# Fitting a nanobody to a Streptomyces CPCC domain protein

The surface covered by this nanobody was built from two helical stretches and the loop between them, with charged side chains bordering a hydrophobic patch. It belonged to a cysteine-rich CPCC domain-containing protein from Streptomyces.

Target sequence: MNKDPEYVCRICGFDFEDVATWECGFPQYVICICCGMESGLEDTDLEKVRNYRAEWVANGALWASPRHQPENWDVLAQMANISAGWR

Starting nanobody: QVQLVESGGGSVQAGGSLRLSCAASGRTDDSYVMAWFRQAPGKERENVAVIIWFNESIYYAESVKGRFTISRDNAKNTVYLQMNSLKPEDTAVYYCAAVSLRSLGSGYRDAWDYWGQGTQVTVSS

Co-folded model of the target and the binder:
């Protein structure tokens, strides 16, 4: 009965569209194909999210699944999907 | 373009502190990632700390966690590295670097577009 499922990776802004990463305050244990974060591991609070994001960017913002990376991928545009509470 | 100028380096005894500054001039905005790197003699340059979005989303290399703090002053367009509890192994030339988020994700790991000229930090025991 949670009203606010989350479809956007808290780390990198990847939009899973139909697949919730968090629902009813519980992680769904979805692995982000972009940044590699599994919901429920290091995305449970803002400090952990920010630490993982900065490390991911420090390493070049590489896709965990490179074959899924769009040819004209724009990291800035994707990260704009991140809600204000998770930036 | 963006120009980076480091300052604050010098010599200090082990256990001491130093604060490095990196003044950025030219066009910058919140899409820029800022970082500190260091290079000791005979070693490869290594990332020390990274900051995204003005004091938010911060990474530290394991060797400096708990001792170094990166921060960014929005008004002065300046990034700082506060270095506490310094050790002789922290001796290196420290470099400030910057890259736009738009430049990342191309699969190229050396994406840092802008570099300062470096400032020497020497820690004696």
């Amino acid at each position: 009965m949670n009203k606010d499922p989350e479809y956007v990776c808290r780390i990198c802004g990847f939009d899973f569209e139909d697949v919730a990463t968090w629902e009813c305050g519980f992680p769904q244990y979805v692995i982000c194909i972009c940044c590699g974060m599994e919901s429920g591991l290091e995305d449970t609070d803002l400090e952990k999210v920010r630490n993982y994001r900065a490390e991911w960017v420090a390493n070049g913002a590489l896709w965990a699944s490179p074959r899924h990376q769009p040819e004209n991928w724009d990291v800035l545009a994707q990260m704009a999907n991140i809600s204000a509470g998770w930036r | 373009q963006v120009q980076l100028v480091e300052s604050g380096g010098g010599s200090v005894q082990a256990g001491g502190s130093l604060r490095l500054s990196c003044a950025a001039s030219g066009r910058t905005d919140d899409s820029y990632v800022m970082a500190w790197f260091r290079q000791a003699p005979g070693k490869e340059r290594e990332n020390v700390a990274v900051i995204i979005w003005f004091n938010e989303s911060i990474y530290y290399a394991e060797s400096v966690k708990g001792r170094f703090t990166i921060s960014r002053d929005n008004a002065k367009n300046t990034v700082y590295l506060q270095m506490n509890s310094l050790k002789p192994e922290d001796t290196a030339v420290y470099y400030c670097a910057a890259v736009s988020l738009r430049s990342l994700g191309s699969g190229y790991r050396d994406a840092w577009d802008y570099w300062g000229q470096g400032t020497q930090v020497t820690v004696s025991s």

Numbering runs sequentially along each chain, without an antibody scheme. Every structure and effect on binding here came from computation, not experiment. Each step altered the parent, meaning the best design so far, and the residues listed as contacts belong to the target.

## Step 1: Binder positions 58 and 102

Valine went in place of Ile58, which grazed Arg50, Asn51 and Ala54, and tryptophan in place of Arg102, which rested on Leu76. The pair was expected to weaken the complex greatly. No reliable pose emerged, leaving the cause unclear.

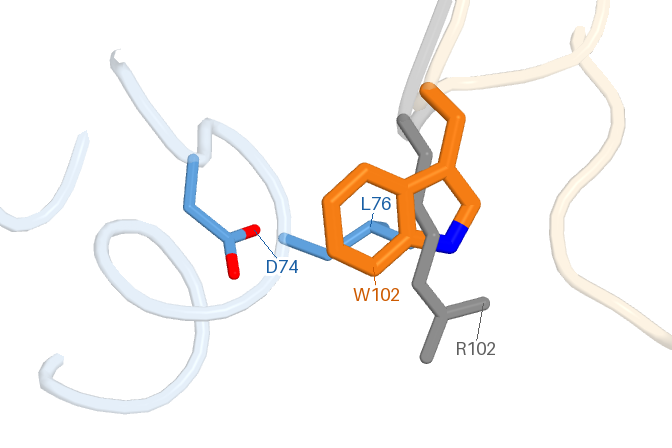
Tryptophan in place of Arg102 near Asp74 and Leu76, with the old side chain gray, the new one orange and target residues blue. These views use one predicted model apiece and draw its polar contacts as dashes; a bond that most other predictions lack is treated as absent in the text.

## Step 2: Binder positions 57 and 105

Glutamate went in place of Ser57, which touched Arg50 and hydrogen-bonded to Arg53, and serine in place of Gly105, whose backbone bonded to Gln69. The binder was predicted to hold far less avidly. It found no convincing pose; either substitution might have disturbed a hydrogen bond.

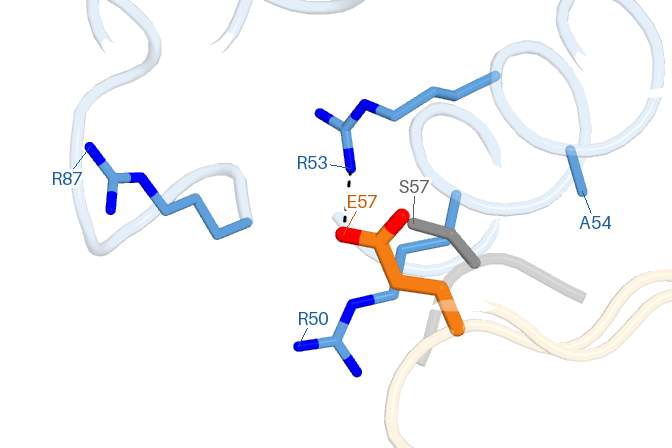
Glutamate in place of Ser57, near Arg50, Arg53, Ala54 and Arg87.

## Step 3: Binder position 55

Aspartate went in place of CDR2's Asn55, which had no steady contact. Relative to the parent, the modelled interaction became much stronger. Asp55 formed a salt bridge with Arg53 and leaned on Arg87. Aspartate adds negative charge with little change of shape, which probably suited this arginine-rich corner. It was carried forward.

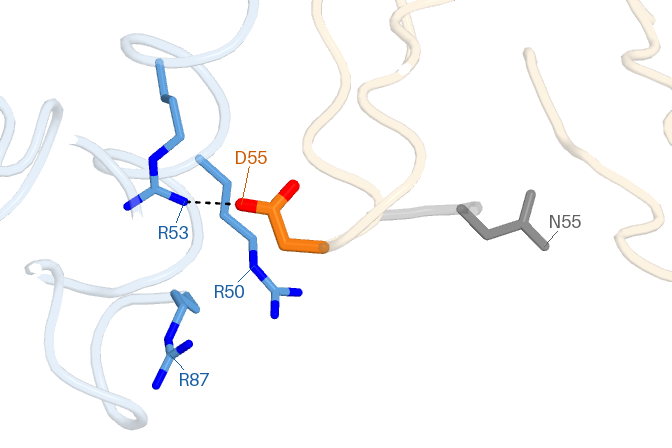
Aspartate in place of Asn55 near Arg50, Arg53 and Arg87, with the old binder overlaid on the new pose.

## Step 4: Binder positions 50 and 52

Leucine went in place of Val50, which sat against Ala58, and serine in place of Ile52, which covered Arg53, Ala54 and Val57. Computed binding came out far weaker, with no dependable pose. Serine offers little hydrophobic surface and leucine might have crowded the helix, but neither was tested alone.

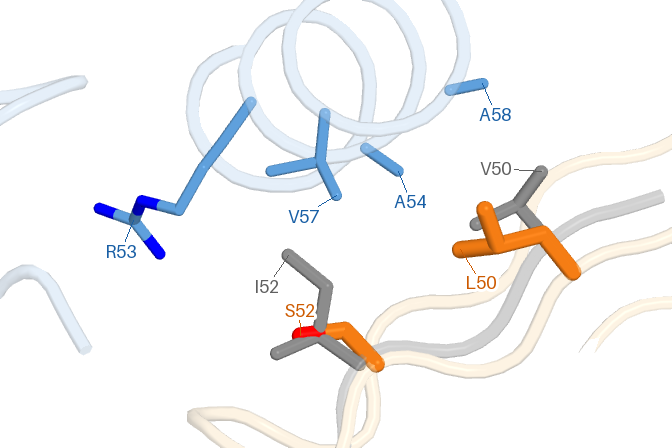
Leucine and serine in place of Val50 and Ile52, near Arg53, Ala54, Val57 and Ala58.

## Step 5: Binder positions 58 and 111

Threonine went in place of Ile58, on the fringe of Arg50, Asn51 and Ala54, and proline in place of CDR3's Ala111, which had no steady contact. Against the parent, predicted binding was stronger.

Thr58 stayed peripheral, while Pro111 settled onto Ala58 and Gly60. The binder's Val50 also gained Ala54, and its Leu104 gained Val57. Proline may have added contact and stiffened the loop, though the credit could not be divided. Both substitutions joined the parent.

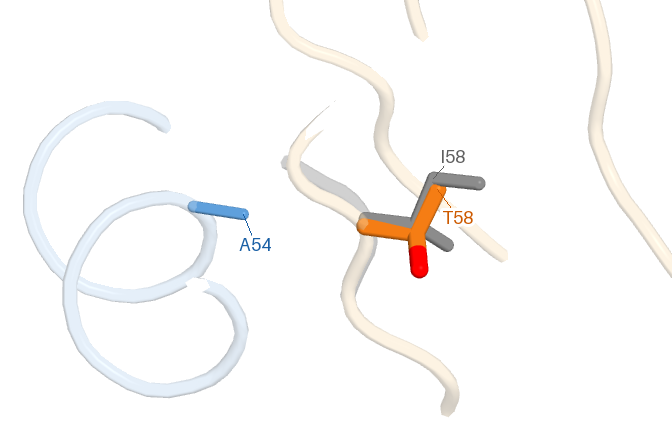
Threonine in place of Ile58, near Ala54.

## Step 6: Binder positions 108 and 109

Lysine went in place of Tyr108, which skimmed Asn59, Gly60 and Leu62, and proline in place of Arg109, which lay against Leu62. The modelled complex seemed about as tightly bound. Both newcomers only brushed the target, suggesting a forgiving edge. The parent stayed.

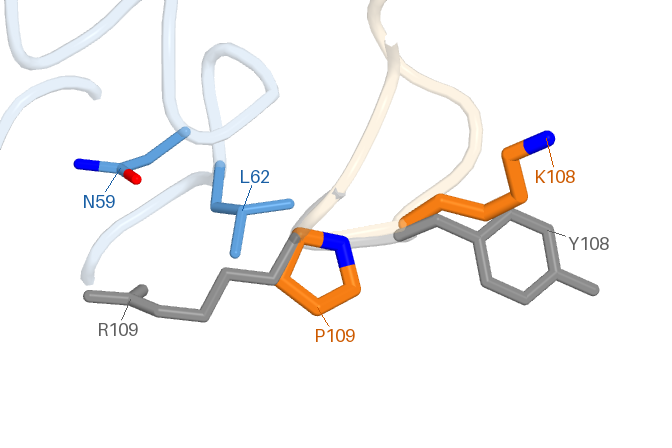
Lysine and proline in place of Tyr108 and Arg109, near Asn59 and Leu62.

## Step 7: Binder position 55

Valine went in place of Asp55, the partner of Arg53 and Arg87. This was expected to weaken the complex. Val55 touched Met79 and Arg87, and the binder's Phe54 gained Leu76 and Ala80, but the salt bridge and several helix contacts disappeared. Hydrophobic contact apparently could not replace the charge.

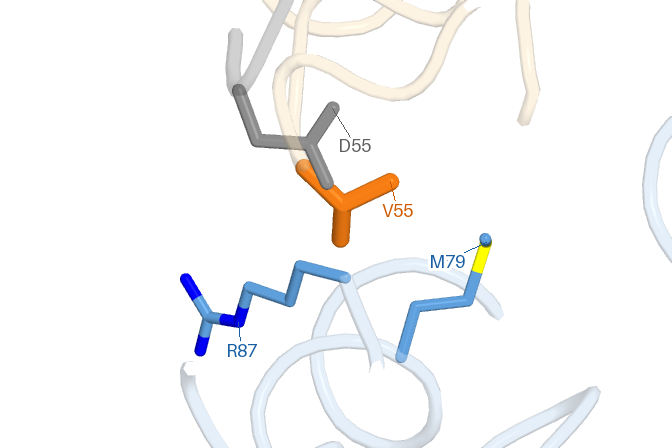
Valine in place of Asp55 near Met79 and Arg87, with the old binder overlaid on the new pose.

## Step 8: Binder position 109

Proline alone went in place of Arg109, which rested on Leu62. The prediction was that the binder would hold much as before. Pro109 merely grazed Ala58, Asn59, Gly60 and Leu62, so the arginine's contact seemed dispensable. The parent was retained.

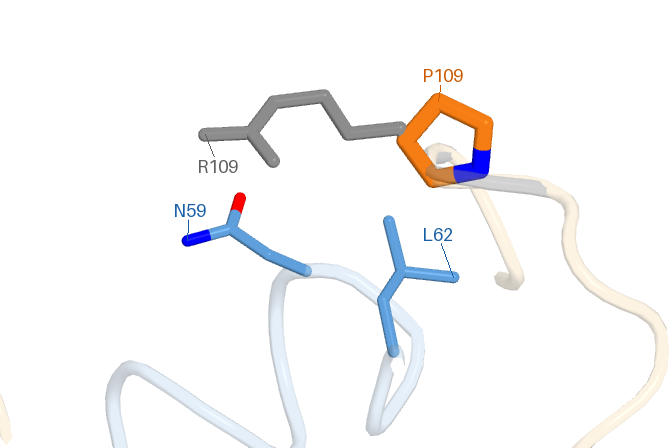
Proline in place of Arg109, near Asn59 and Leu62.

## Step 9: Binder positions 104 and 109

Phenylalanine went in place of Leu104, which covered Val57, Gly60 and Ala61, and lysine in place of Arg109, beside Leu62. Relative to the parent, the computed interaction was much weaker.

Phe104 kept those contacts and added Val75, while Lys109 made no steady contact. The binder's Val50, Leu101 and Pro111 each lost a partner. Since position 109 had tolerated proline, the bulky ring was the likelier, though unproven, cause.

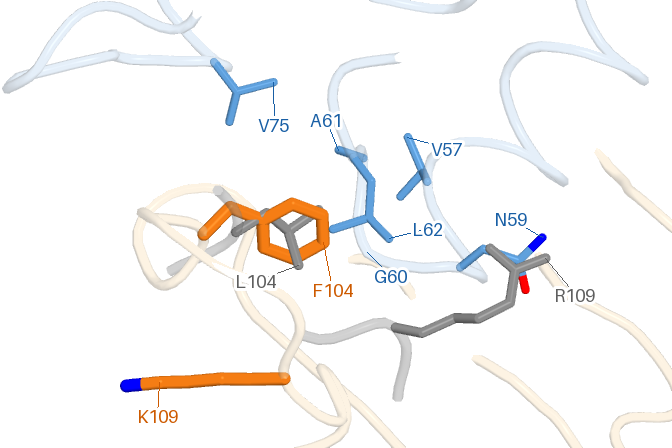
Phenylalanine and lysine in place of Leu104 and Arg109, near Val57, Asn59, Gly60, Ala61, Leu62 and Val75.

## Step 10: Binder position 28

Isoleucine went in place of CDR1's Thr28, which had no steady contact. Predicted binding came out about equal to the parent's. Ile28 did not engage the target either, presumably explaining the indifference, and was not kept.

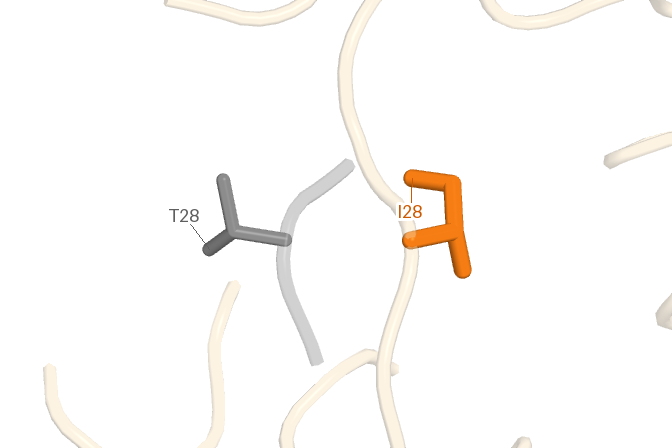
Isoleucine in place of Thr28, with the old binder overlaid on the new pose and no target residue close enough to draw.

## Step 11: Binder positions 31 and 101

Asparagine went in place of Ser31, which brushed Leu76, and tyrosine in place of Leu101, which nestled against Val57 and Met79. Compared with the parent, modelled binding was far weaker.

Asn31 remained marginal, while Tyr101 lay on Val75 and Leu76 instead. The binder's Asp55 gained a salt bridge to Arg50, but its Ser57 lost the bond to Arg53. Tyrosine may have fitted leucine's seat poorly.

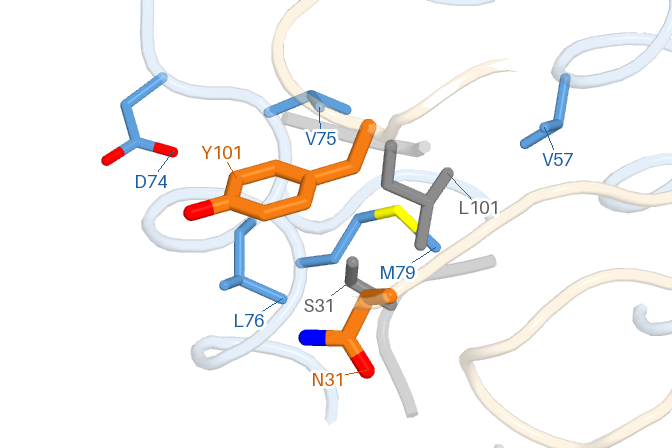
Asparagine and tyrosine in place of Ser31 and Leu101, near Val57, Asp74, Val75, Leu76 and Met79.

## Step 12: Binder position 59

Glutamine went in place of Tyr59, which lay across Ala54 and Glu55. The predicted complex seemed far more loosely bound. Gln59 scarcely reached the helix, and despite new contacts elsewhere, the binder's Ser57 lost its hydrogen bond and its Leu101 lost Val57. Tyrosine's flat ring probably helped hold the pose.

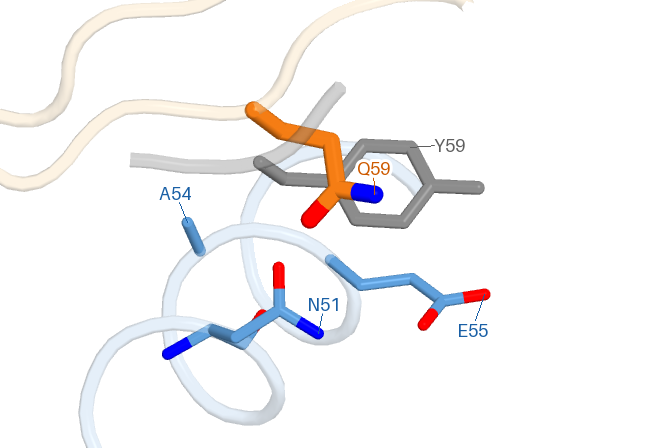
Glutamine in place of Tyr59, near Asn51, Ala54 and Glu55.

## Step 13: Binder position 55

Asparagine went back in place of Asp55, which paired with Arg53 and touched Arg87. The reversal was expected to weaken the complex. Asn55 kept Arg87 and made a backbone hydrogen bond with Arg50, but had no salt bridge, again pointing to the value of charge.

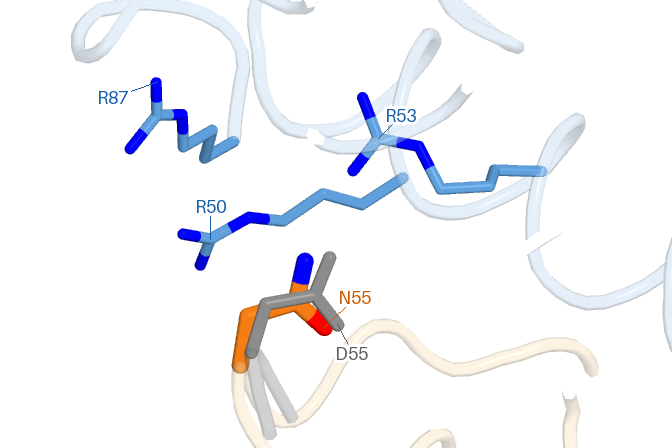
Asparagine in place of Asp55, near Arg50, Arg53 and Arg87.

## Step 14: Binder positions 57 and 59

Leucine went in place of Ser57, which met Arg50 and bonded to Arg53, and tryptophan in place of Tyr59, on Ala54 and Glu55. The model suggested a far less avid binder.

Leu57 touched Arg50, Arg53 and Ala54 without the hydrogen bond, and Trp59 kept only Glu55. The binder's Asp55 also lost its bridge to Arg53. The combined bulk may have displaced CDR2.

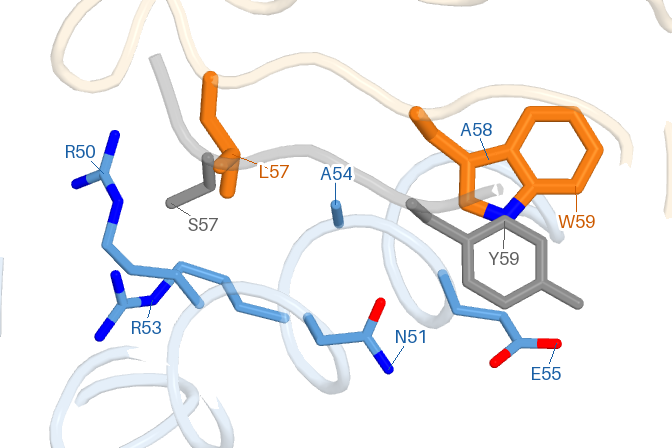
Leucine and tryptophan in place of Ser57 and Tyr59, near Arg50, Asn51, Arg53, Ala54, Glu55 and Ala58.

## Step 15: Binder positions 55 and 112

Asparagine went in place of Asp55, beside Arg53 and Arg87, and tyrosine in place of Trp112, which pressed on Ala58. Relative to the parent, the predicted interaction was much weaker.

Asn55 behaved as in step 13, while Tyr112 hardly reached Ala58 and the binder's Pro111 lost it. The drop exceeded that for asparagine alone, suggesting that tryptophan's larger ring mattered.

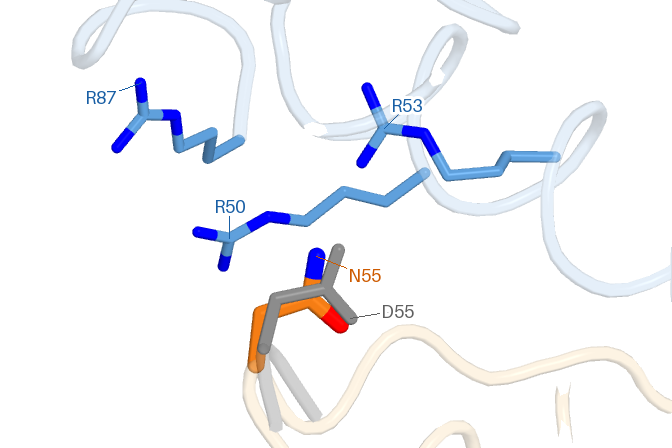
Asparagine in place of Asp55, near Arg50, Arg53 and Arg87.

## Step 16: Binder positions 52 and 101

Valine went in place of Ile52, on Arg53, Ala54 and Val57, and isoleucine in place of Leu101, on Val57 and Met79. Computed binding came out far weaker. Val52 retained only Ala54, and Ile101 shifted to Val75 and Leu76. Both left Val57, so shape seemed to matter as well as hydrophobicity.

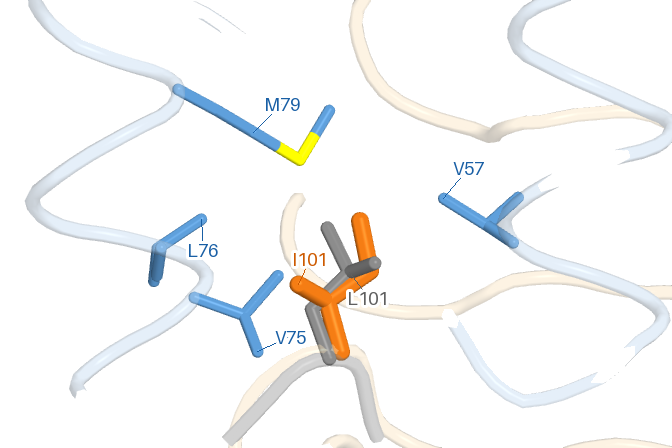
Isoleucine in place of Leu101, near Val57, Val75, Leu76 and Met79.

## Step 17: Binder position 102

Lysine went in place of Arg102, which rested on Leu76. Against the parent, predicted binding was roughly equivalent. Lys102 preserved the contact, probably because both side chains have long hydrocarbon stems. Arginine stayed.

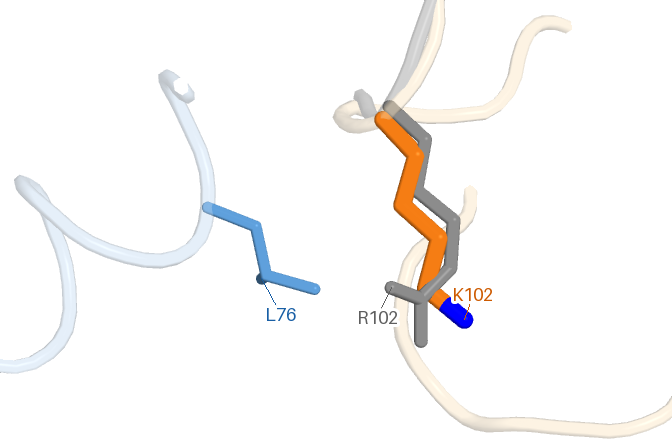
Lysine in place of Arg102, near Leu76.

## Step 18: Binder positions 104 and 109

Asparagine went in place of Leu104, on Val57, Gly60 and Ala61, and lysine in place of Arg109, on Leu62. The modelled complex seemed far looser, with no trustworthy pose. A polar amide plausibly suited this nonpolar patch badly, although Lys109, shared with step 9, could have contributed.

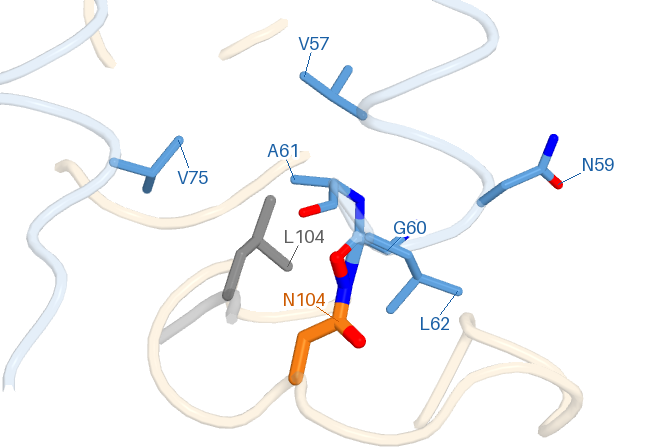
Asparagine in place of Leu104, near Val57, Asn59, Gly60, Ala61, Leu62 and Val75.

## Step 19: Binder positions 59 and 101

Tryptophan went in place of Tyr59, on Ala54 and Glu55, and tyrosine in place of Leu101, on Val57 and Met79. Together they were expected to weaken the complex.

Trp59 kept both contacts, but Tyr101 touched only Leu76, and the binder's Ser57 lost its bond to Arg53. The rearrangement resembled step 11, hinting that tyrosine drove it.

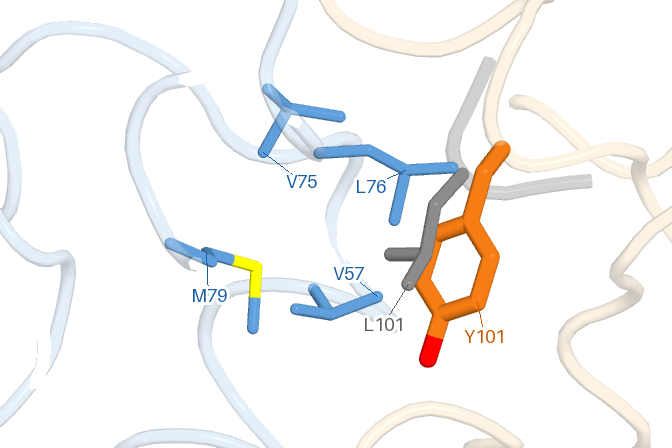
Tyrosine in place of Leu101, near Val57, Val75, Leu76 and Met79.

## What the target wants

The best design came from step 5 and carried Asp55, Thr58 and Pro111. It was predicted to bind far better than the start, with a confidently modelled interface.

Final nanobody: QVQLVESGGGSVQAGGSLRLSCAASGRTDDSYVMAWFRQAPGKERENVAVIIWFDESTYYAESVKGRFTISRDNAKNTVYLQMNSLKPEDTAVYYCAAVSLRSLGSGYRDPWDYWGQGTQVTVSS

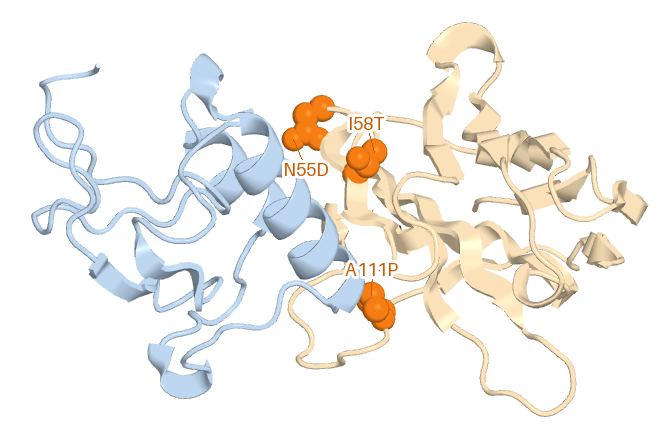
The final complex, with the target pale blue, the binder pale orange and side chains differing from the start as orange spheres.

The predictions most clearly favored two binder residues that were tested alone: aspartate at 55, facing the target's Arg53 and Arg87, and tyrosine at 59, over its Ala54 and Glu55.

Paired substitutions gave more tentative guidance. They favored closely fitting aliphatic side chains around the target's Val57, namely the binder's Ile52, Leu101 and Leu104, with Val50, Pro111 and Trp112 covering the target's Ala58. Small, polar Ser57 appeared to suit the target's Arg53. Binder positions 28, 108 and 109 tolerated some change, and 102 accepted lysine.

The predictions argued against removing the charge at binder position 55, losing the ring at 59, or reshaping the hydrophobic center with bulkier, shorter or polar residues, even when new contacts appeared elsewhere.